Student: The target is a DUF120 domain-containing protein from Hyellaceae: MKKLSSYYIQKTGMVFFPGTLNVHLIEHKYYFPQDCIRLEKEEYEGKVSVSMIPCKICGKEAYILRTDSDTGKHGYSPEQILEIATNVKLRDEFELKDGDIIEVEVNAGQIIPV

The starting nanobody, numbered sequentially rather than by an antibody scheme, is: QVQLQESGGGLVQAGGSLRLSCAASGNLSGLLFMGWYRQAPGKERELVAGITKFGETEYADSVKGRFTISRDNAKNTVYLQMNSLKPEDTAVYYCAVLLLDPYNIYKRYLYWGQGTQVTVSS

Folding the sequences together gives this model.
């Protein structure tokens, strides 16, 4: 039996909490570097390939996830959305509410003004 | 260079127990995950149990409640306690470690042991 979590642990070394936090970039777009962590759909017999980039959110180790089929949401392009996964529920860990400003740190890729 | 030495495999009757050990040596800086995979003839290699650098564990559904993974950080050794063994647990069991590349934070390397045979007779 193939579990998606077993593939994420193999790629990242982390057991993801089931649920992600979407962080919207107001004035910037973030473009992944070409050399990023990949889970290809053929590896897990799935429908979409996923790119992953390590990051820190509020100082905590995490990963930004992006699927090859991402098209954006609510008037934001896909490059303005950071979908973040880690091993805890981030909203509870940091008592986050909609509209809160949070810090996300990455060491690769390009951050470009809108 | 990383070396993985597995031990503890063998032949056991259904309902029995085995304990697998995997000692890791070499440069283990950036260790993210240690675990056990298994591969039965004609089947794909599958994760059986794993433990992260944070101490979190993951198990295949087929072994939950029967197998327990543990880690001795001082010895860089991971153990798989296998209880209530069934014939369908018969496979080659592989130790694996996931290491972060010290020079490229986006690269990980998965290192494999040579495997140890576990055979469960009915």

Tutor: Every structure and outcome here is computed, and none is measured.

Student: How do Glu58Trp and Arg108Trp alter the way the binder is predicted to recognise the target?

Tutor: Predicted recognition worsens sharply. In the starting binder, Glu58 in CDR2 forms a salt bridge with target Lys3 and a hydrogen bond to Ser5. Arg108 in CDR3 lies against target Ile37 and hydrogen-bonds to Tyr63 and the Lys11 backbone. With both tryptophans, no reliable binding arrangement emerges. Either bulky ring could be responsible.

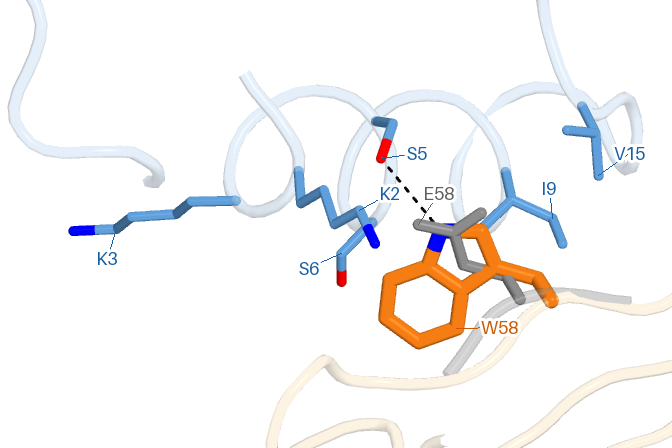
Binder Glu58Trp is shown near target Lys3, Ser5 and Ile9, with the old side chain gray, the new one orange and target residues blue. Here and below, any dashes link polar atoms that lie close in one sampled model; the description keeps to bonds found in a majority of the models.

Student: Is the Ser29Phe and Phe54Trp variant a weaker or stronger predicted partner?

Tutor: Apparently neither. Binder position 29, in CDR1, makes no lasting contact with either side chain. In CDR2, Phe54 rests on target Met14, and the larger tryptophan also reaches Glu61. There seems to be room for more bulk but no clear reward, so the starting design remains the running best.

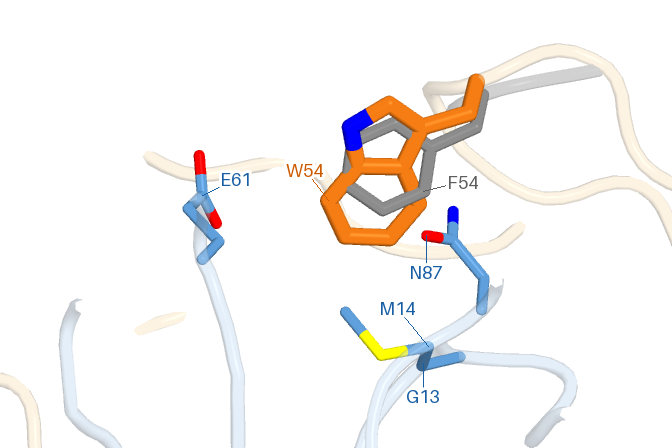
Binder Phe54Trp is shown beside target Met14 and Glu61.

Student: Is the binder expected to be worse after Asn104Arg?

Tutor: No, it is expected to bind about the same. This CDR3 residue exchanges a hydrogen bond to target Asp35 for a salt bridge. The charges suit each other, but binder Tyr106 loses its hydrogen bond to the target's Ala108 backbone, which may offset the gain. The substitution is not kept at this step.

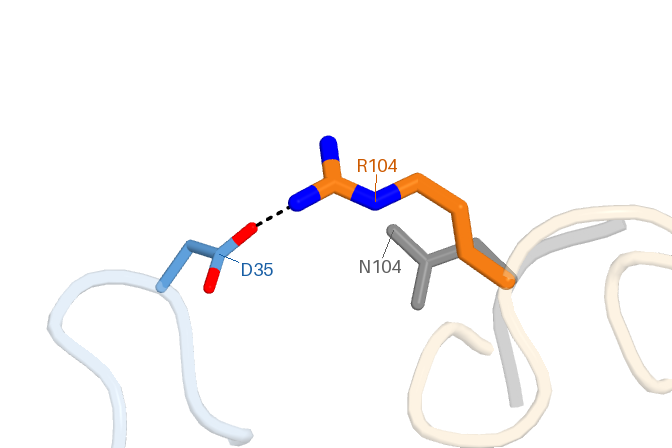
Binder Asn104Arg is shown with target Asp35.

Student: If the binder carried Glu56Asp and Ile105His, would its predicted binding get stronger?

Tutor: Yes, it would, and this becomes the running best. In CDR2, the shorter Asp56 still lies against target Val15 and hydrogen-bonds to Asn87, while binder Thr52 gains contact with target Met14. In CDR3, His105 only grazes target Pro54, much as isoleucine does. CDR2 may sit more snugly, but neither substitution can be credited separately.

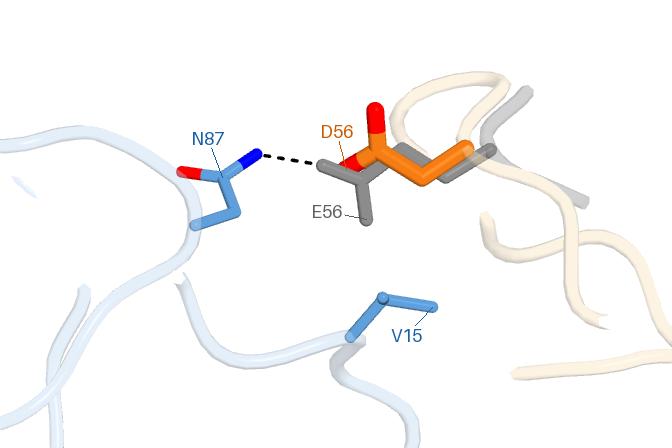
Binder Glu56Asp is shown beside target Val15 and Asn87.

Student: What do Leu98Val and Arg108Gln do to modelled recognition?

Tutor: It becomes far worse. Binder Leu98, in CDR3, skims the target from Ile9 to Gly13, while Arg108 touches target Ile37 and hydrogen-bonds to Tyr63. Both replacements are shorter, and glutamine lacks the charge. Lost reach is a plausible cause, but the variant has no dependable structure to inspect.

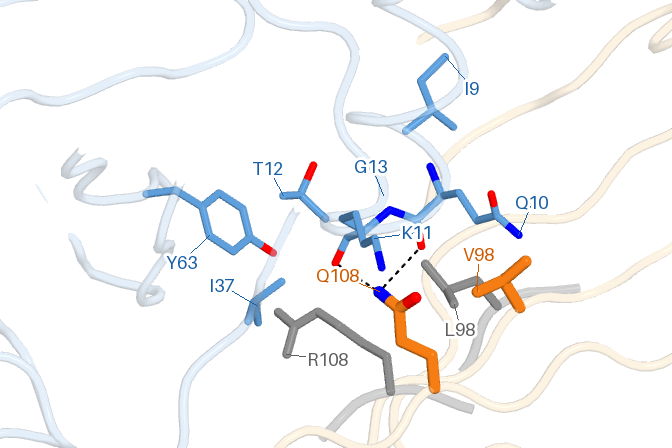
Binder Leu98Val and Arg108Gln are shown near target Gln10, Ile37 and Tyr63.

Student: Do Phe54Asn and Leu110Arg make a weaker or stronger partner in the prediction?

Tutor: Neither, it appears. Binder Asn54 gives up the ring's packing on target Met14 and Glu61 and merely brushes Asn87. In CDR3, Arg110 replaces leucine's packing on target Gln10 with a hydrogen bond to its backbone. Binder Leu47 and Glu58 gain contacts with that helix, perhaps compensating. The pair is not kept.

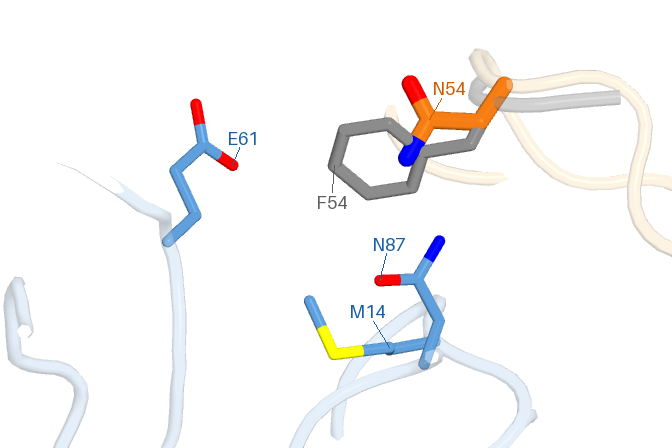
Binder Phe54Asn is shown near target Met14, Glu61 and Asn87.

Student: With Glu58Leu and Asn104Arg, is predicted binding worse than for the running best?

Tutor: No, it is better, and both are carried forward. Binder Leu58 gives up the salt bridge to target Lys3 and the hydrogen bond to Ser5, and instead nestles against Ser5, Ser6 and Ile9. Arg104 turns a faint contact with target Asp35 into a salt bridge. Since Asn104Arg alone changes little in the starting design, leucine's nonpolar fit against the helix is the likelier cause, though the two may cooperate.

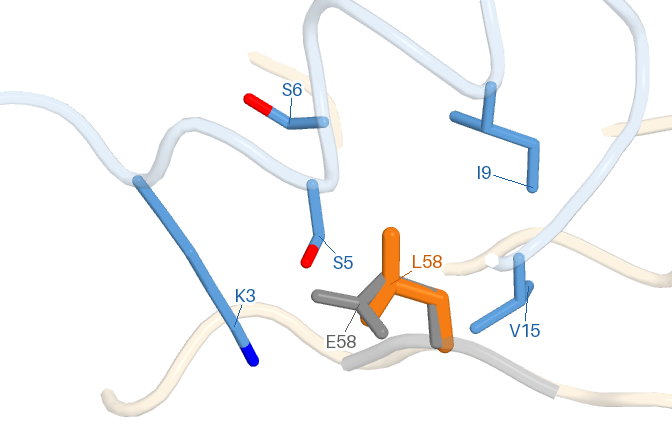
Binder Glu58Leu is shown beside target Lys3, Ser5, Ser6 and Ile9.

Student: Would Leu58Thr with Arg108Gln strengthen the computed binding?

Tutor: No, it would weaken greatly, leaving no trustworthy complex. Threonine offers less nonpolar surface to the target helix than binder Leu58. Glutamine replaces an arginine that lies against target Ile37, Pro54 and Tyr63 and hydrogen-bonds to that tyrosine. Suspicion falls on position 108, although it has so far changed only alongside another residue.

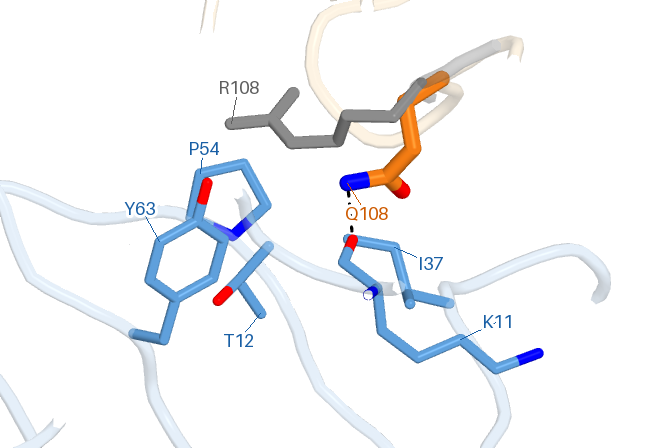
Binder Arg108Gln is shown near target Ile37, Pro54 and Tyr63.

Student: How does Tyr109Lys alter predicted recognition?

Tutor: Recognition improves in the prediction, giving a new running best. Neither side chain at this CDR3 position holds a steady contact with the target. Nearby, binder Lys107 gains contact with target Asp35, and Arg108 loses its packing on Ile37. A change in loop shape or charge might help, but the contacts do not really explain the gain.

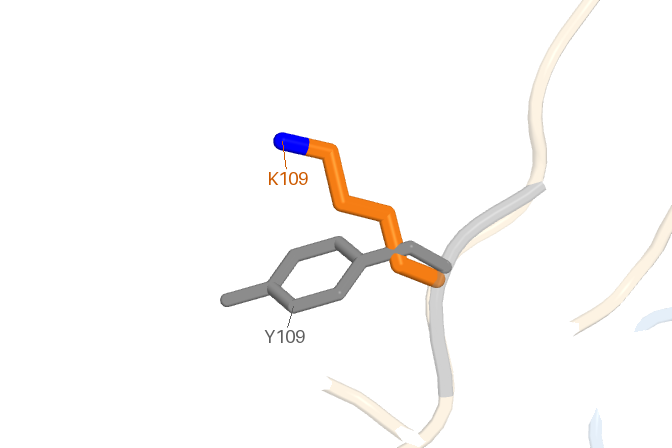
Binder Tyr109Lys is shown with no target residue close enough to be drawn.

Student: Is the variant with Leu98Tyr and Arg108Phe modelled as a weaker or stronger partner?

Tutor: Much weaker, it appears, with no convincing placement on the target. Binder Leu98 now rests on target Gln10 and Thr12, where tyrosine may be too large. Phenylalanine at 108 cannot supply arginine's hydrogen bond to target Tyr63. Either could cause the loss.

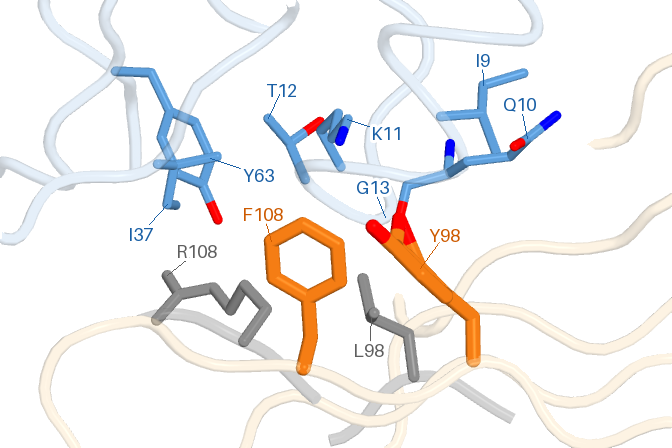
Binder Leu98Tyr and Arg108Phe are shown near target Gln10, Thr12 and Tyr63.

Student: Does His105Gln leave the binder worse than the running best in the prediction?

Tutor: No, it comes out about the same. In the running best, His105 touches target Asn107 and hydrogen-bonds to its backbone. Glutamine keeps no persistent contact, which suggests those interactions contribute little. Histidine stays.

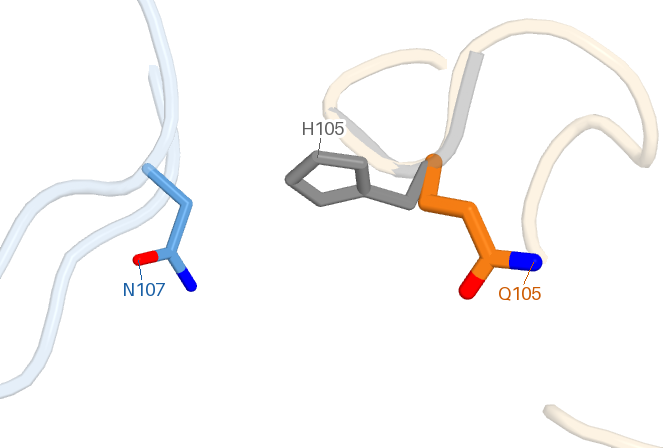
Binder His105Gln is shown near target Asn107.

Student: If the binder carried Arg108Asp, would it be expected to bind more strongly?

Tutor: No, predicted binding would be far weaker, with no reliable complex. This substitution comes alone, so it shows that position 108 matters. Aspartate reverses the charge and is probably too short to reproduce arginine's packing on target Pro54 and Tyr63 or its hydrogen bond to Tyr63.

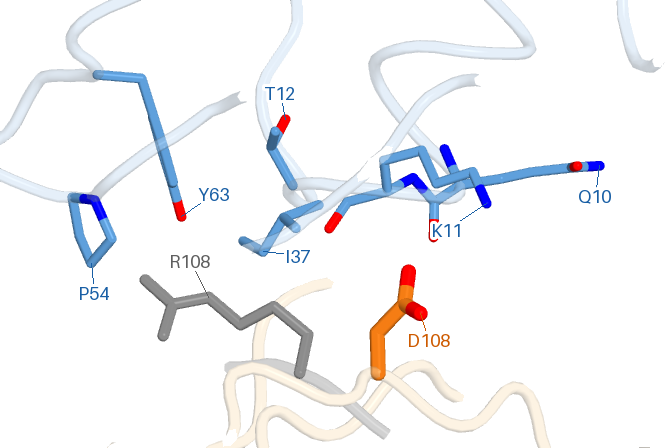
Binder Arg108Asp is shown near target Pro54 and Tyr63.

Student: How does His105Pro affect computed recognition?

Tutor: It is essentially unchanged, and histidine stays. Like glutamine, proline loses the contacts with target Asn107. It also restricts the binder's backbone, so its acceptance suggests that this position is a tolerant one.

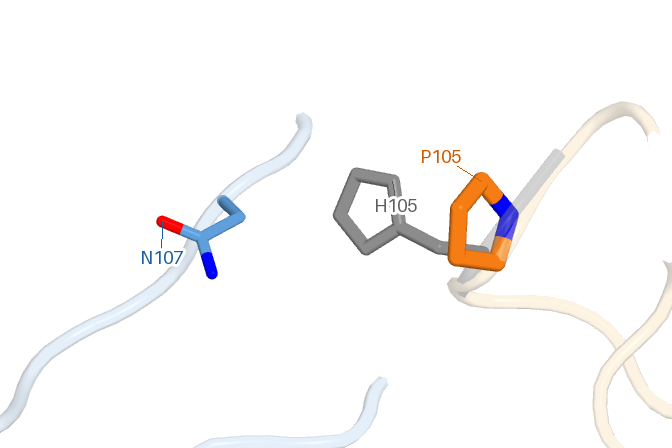
Binder His105Pro is shown near target Asn107.

Student: Are Asp56Asn and Arg108Tyr predicted to give a weaker or stronger partner?

Tutor: Far weaker, it appears, and no credible binding mode is found. Asparagine could in principle keep binder Asp56's contact with target Val15 and its hydrogen bond to Asn87. Tyrosine differs more from the arginine facing target Pro54 and Tyr63. Position 108 is the likelier cause, though losing the charge at 56 may contribute.

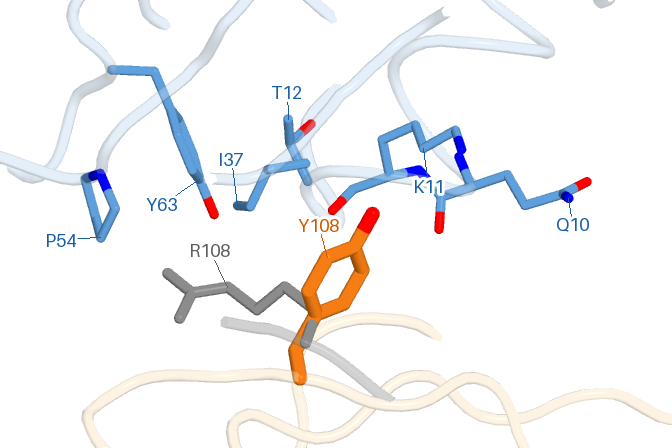
Binder Arg108Tyr, laid onto the earlier design's pose, is shown near target Pro54 and Tyr63.

Student: After Leu32Ile and Leu98Lys, is modelled binding worse than for the running best?

Tutor: Yes, much worse, and the complex cannot be placed with confidence. Binder Leu32, in CDR1, only skirts target Thr12 and Gly13, and isoleucine is a modest change. Lysine puts a charge where Leu98 sits against target Gln10 and Thr12, which seems more disruptive, but this step does not separate them.

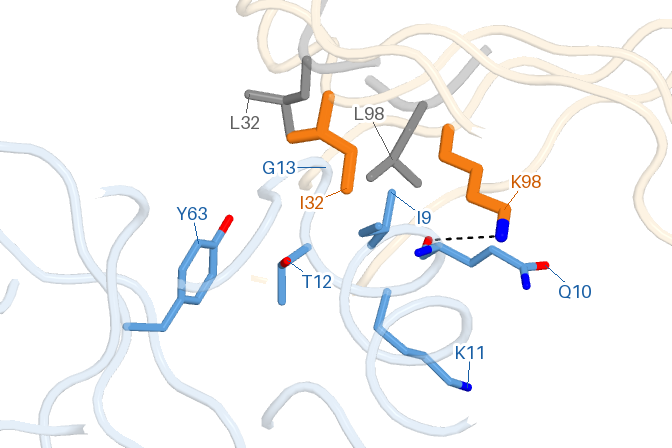
Binder Leu32Ile and Leu98Lys are shown near target Gln10, Thr12 and Gly13.

Student: Would predicted binding get stronger with Leu32Ser and Leu58Pro?

Tutor: No, it would weaken, and the binder shifts on the target. Binder Ser32 just brushes target Gly13. Pro58 keeps target Ile9 but exchanges Ser5 and Ser6 for Met1 and Val15. Other binder residues also pick up target Met1, while framework Tyr37 loses target Gln10 and Thr52 loses Ile9. Proline may distort CDR2 and loosen its hold on the helix, though the serine could share the blame.

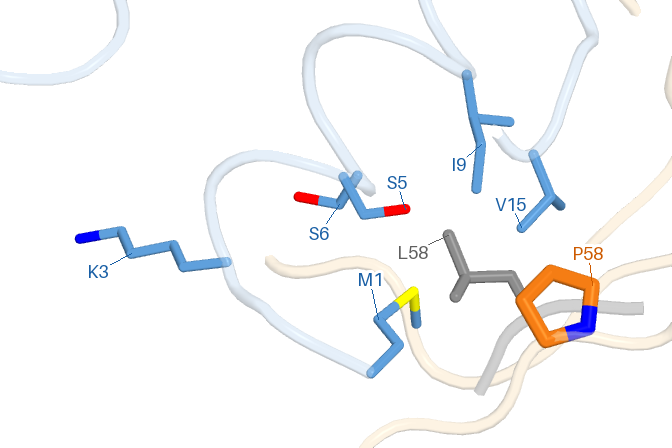
Binder Leu58Pro is shown near target Met1, Ser5, Ser6, Ile9 and Val15.

Student: How do Lys53His and Arg104Asn alter predicted recognition?

Tutor: It worsens greatly, with no dependable complex. Binder Lys53, in CDR2, forms a salt bridge with target Glu61, and Arg104 forms one with Asp35. Both replacements are shorter and largely or wholly uncharged. Earlier designs tolerate Asn104, so the cause may be the loss of Lys53, or of both charges together.

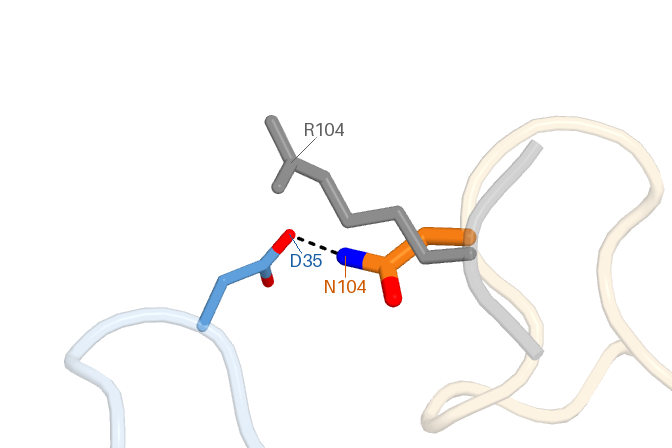
Binder Arg104Asn is shown with target Asp35.

Student: Which design is best overall?

Tutor: The one carrying Glu56Asp, Glu58Leu, Asn104Arg, Ile105His and Tyr109Lys. Its interface is modelled with confidence, and it is predicted to bind far better than the starting design. Its sequence is: QVQLQESGGGLVQAGGSLRLSCAASGNLSGLLFMGWYRQAPGKERELVAGITKFGDTLYADSVKGRFTISRDNAKNTVYLQMNSLKPEDTAVYYCAVLLLDPYRHYKRKLYWGQGTQVTVSS

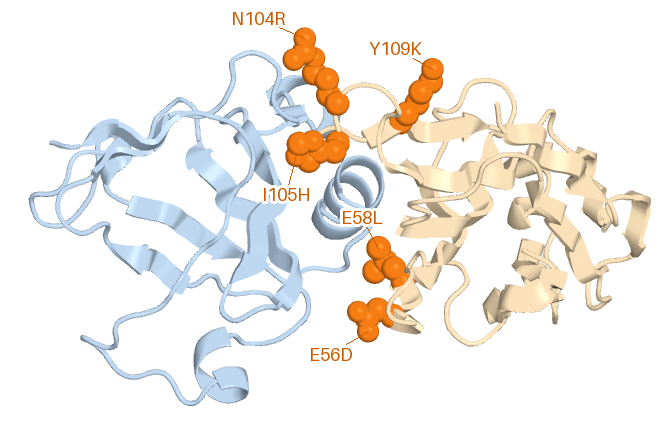
The whole final complex is shown with the target pale blue, the binder pale orange and the side chains that differ from the start as orange spheres.

Student: What does this target want from a binder?

Tutor: The predictions favor close packing along the target's helical stretch from Ser5 to Thr12. Binder Leu58 and Leu98 lie there, alongside Phe33, Leu47, Thr52 and Leu110, with Tyr37 hydrogen-bonding to target Gln10. They also favor arginine at binder position 108, against target Pro54 and Tyr63. Every variant lacking it fares far worse, although only aspartate is tested alone.

Around these, the best design pairs binder Lys53 with target Glu61, Arg104 with Asp35, and Asp61 with Lys3. Binder Asp56 hydrogen-bonds to target Asn87, and the Tyr106 ring covers target Pro33, Ile53 and Pro54. Lysine is favored over tyrosine at binder position 109 for unclear reasons, while positions 29, 54 and 105 appear tolerant.

Above all, the predictions argue against replacing Arg108. With less certainty, since those substitutions come in pairs, they discourage changing Leu98, putting proline at 58, or removing the positive charges at 53 and 104 together.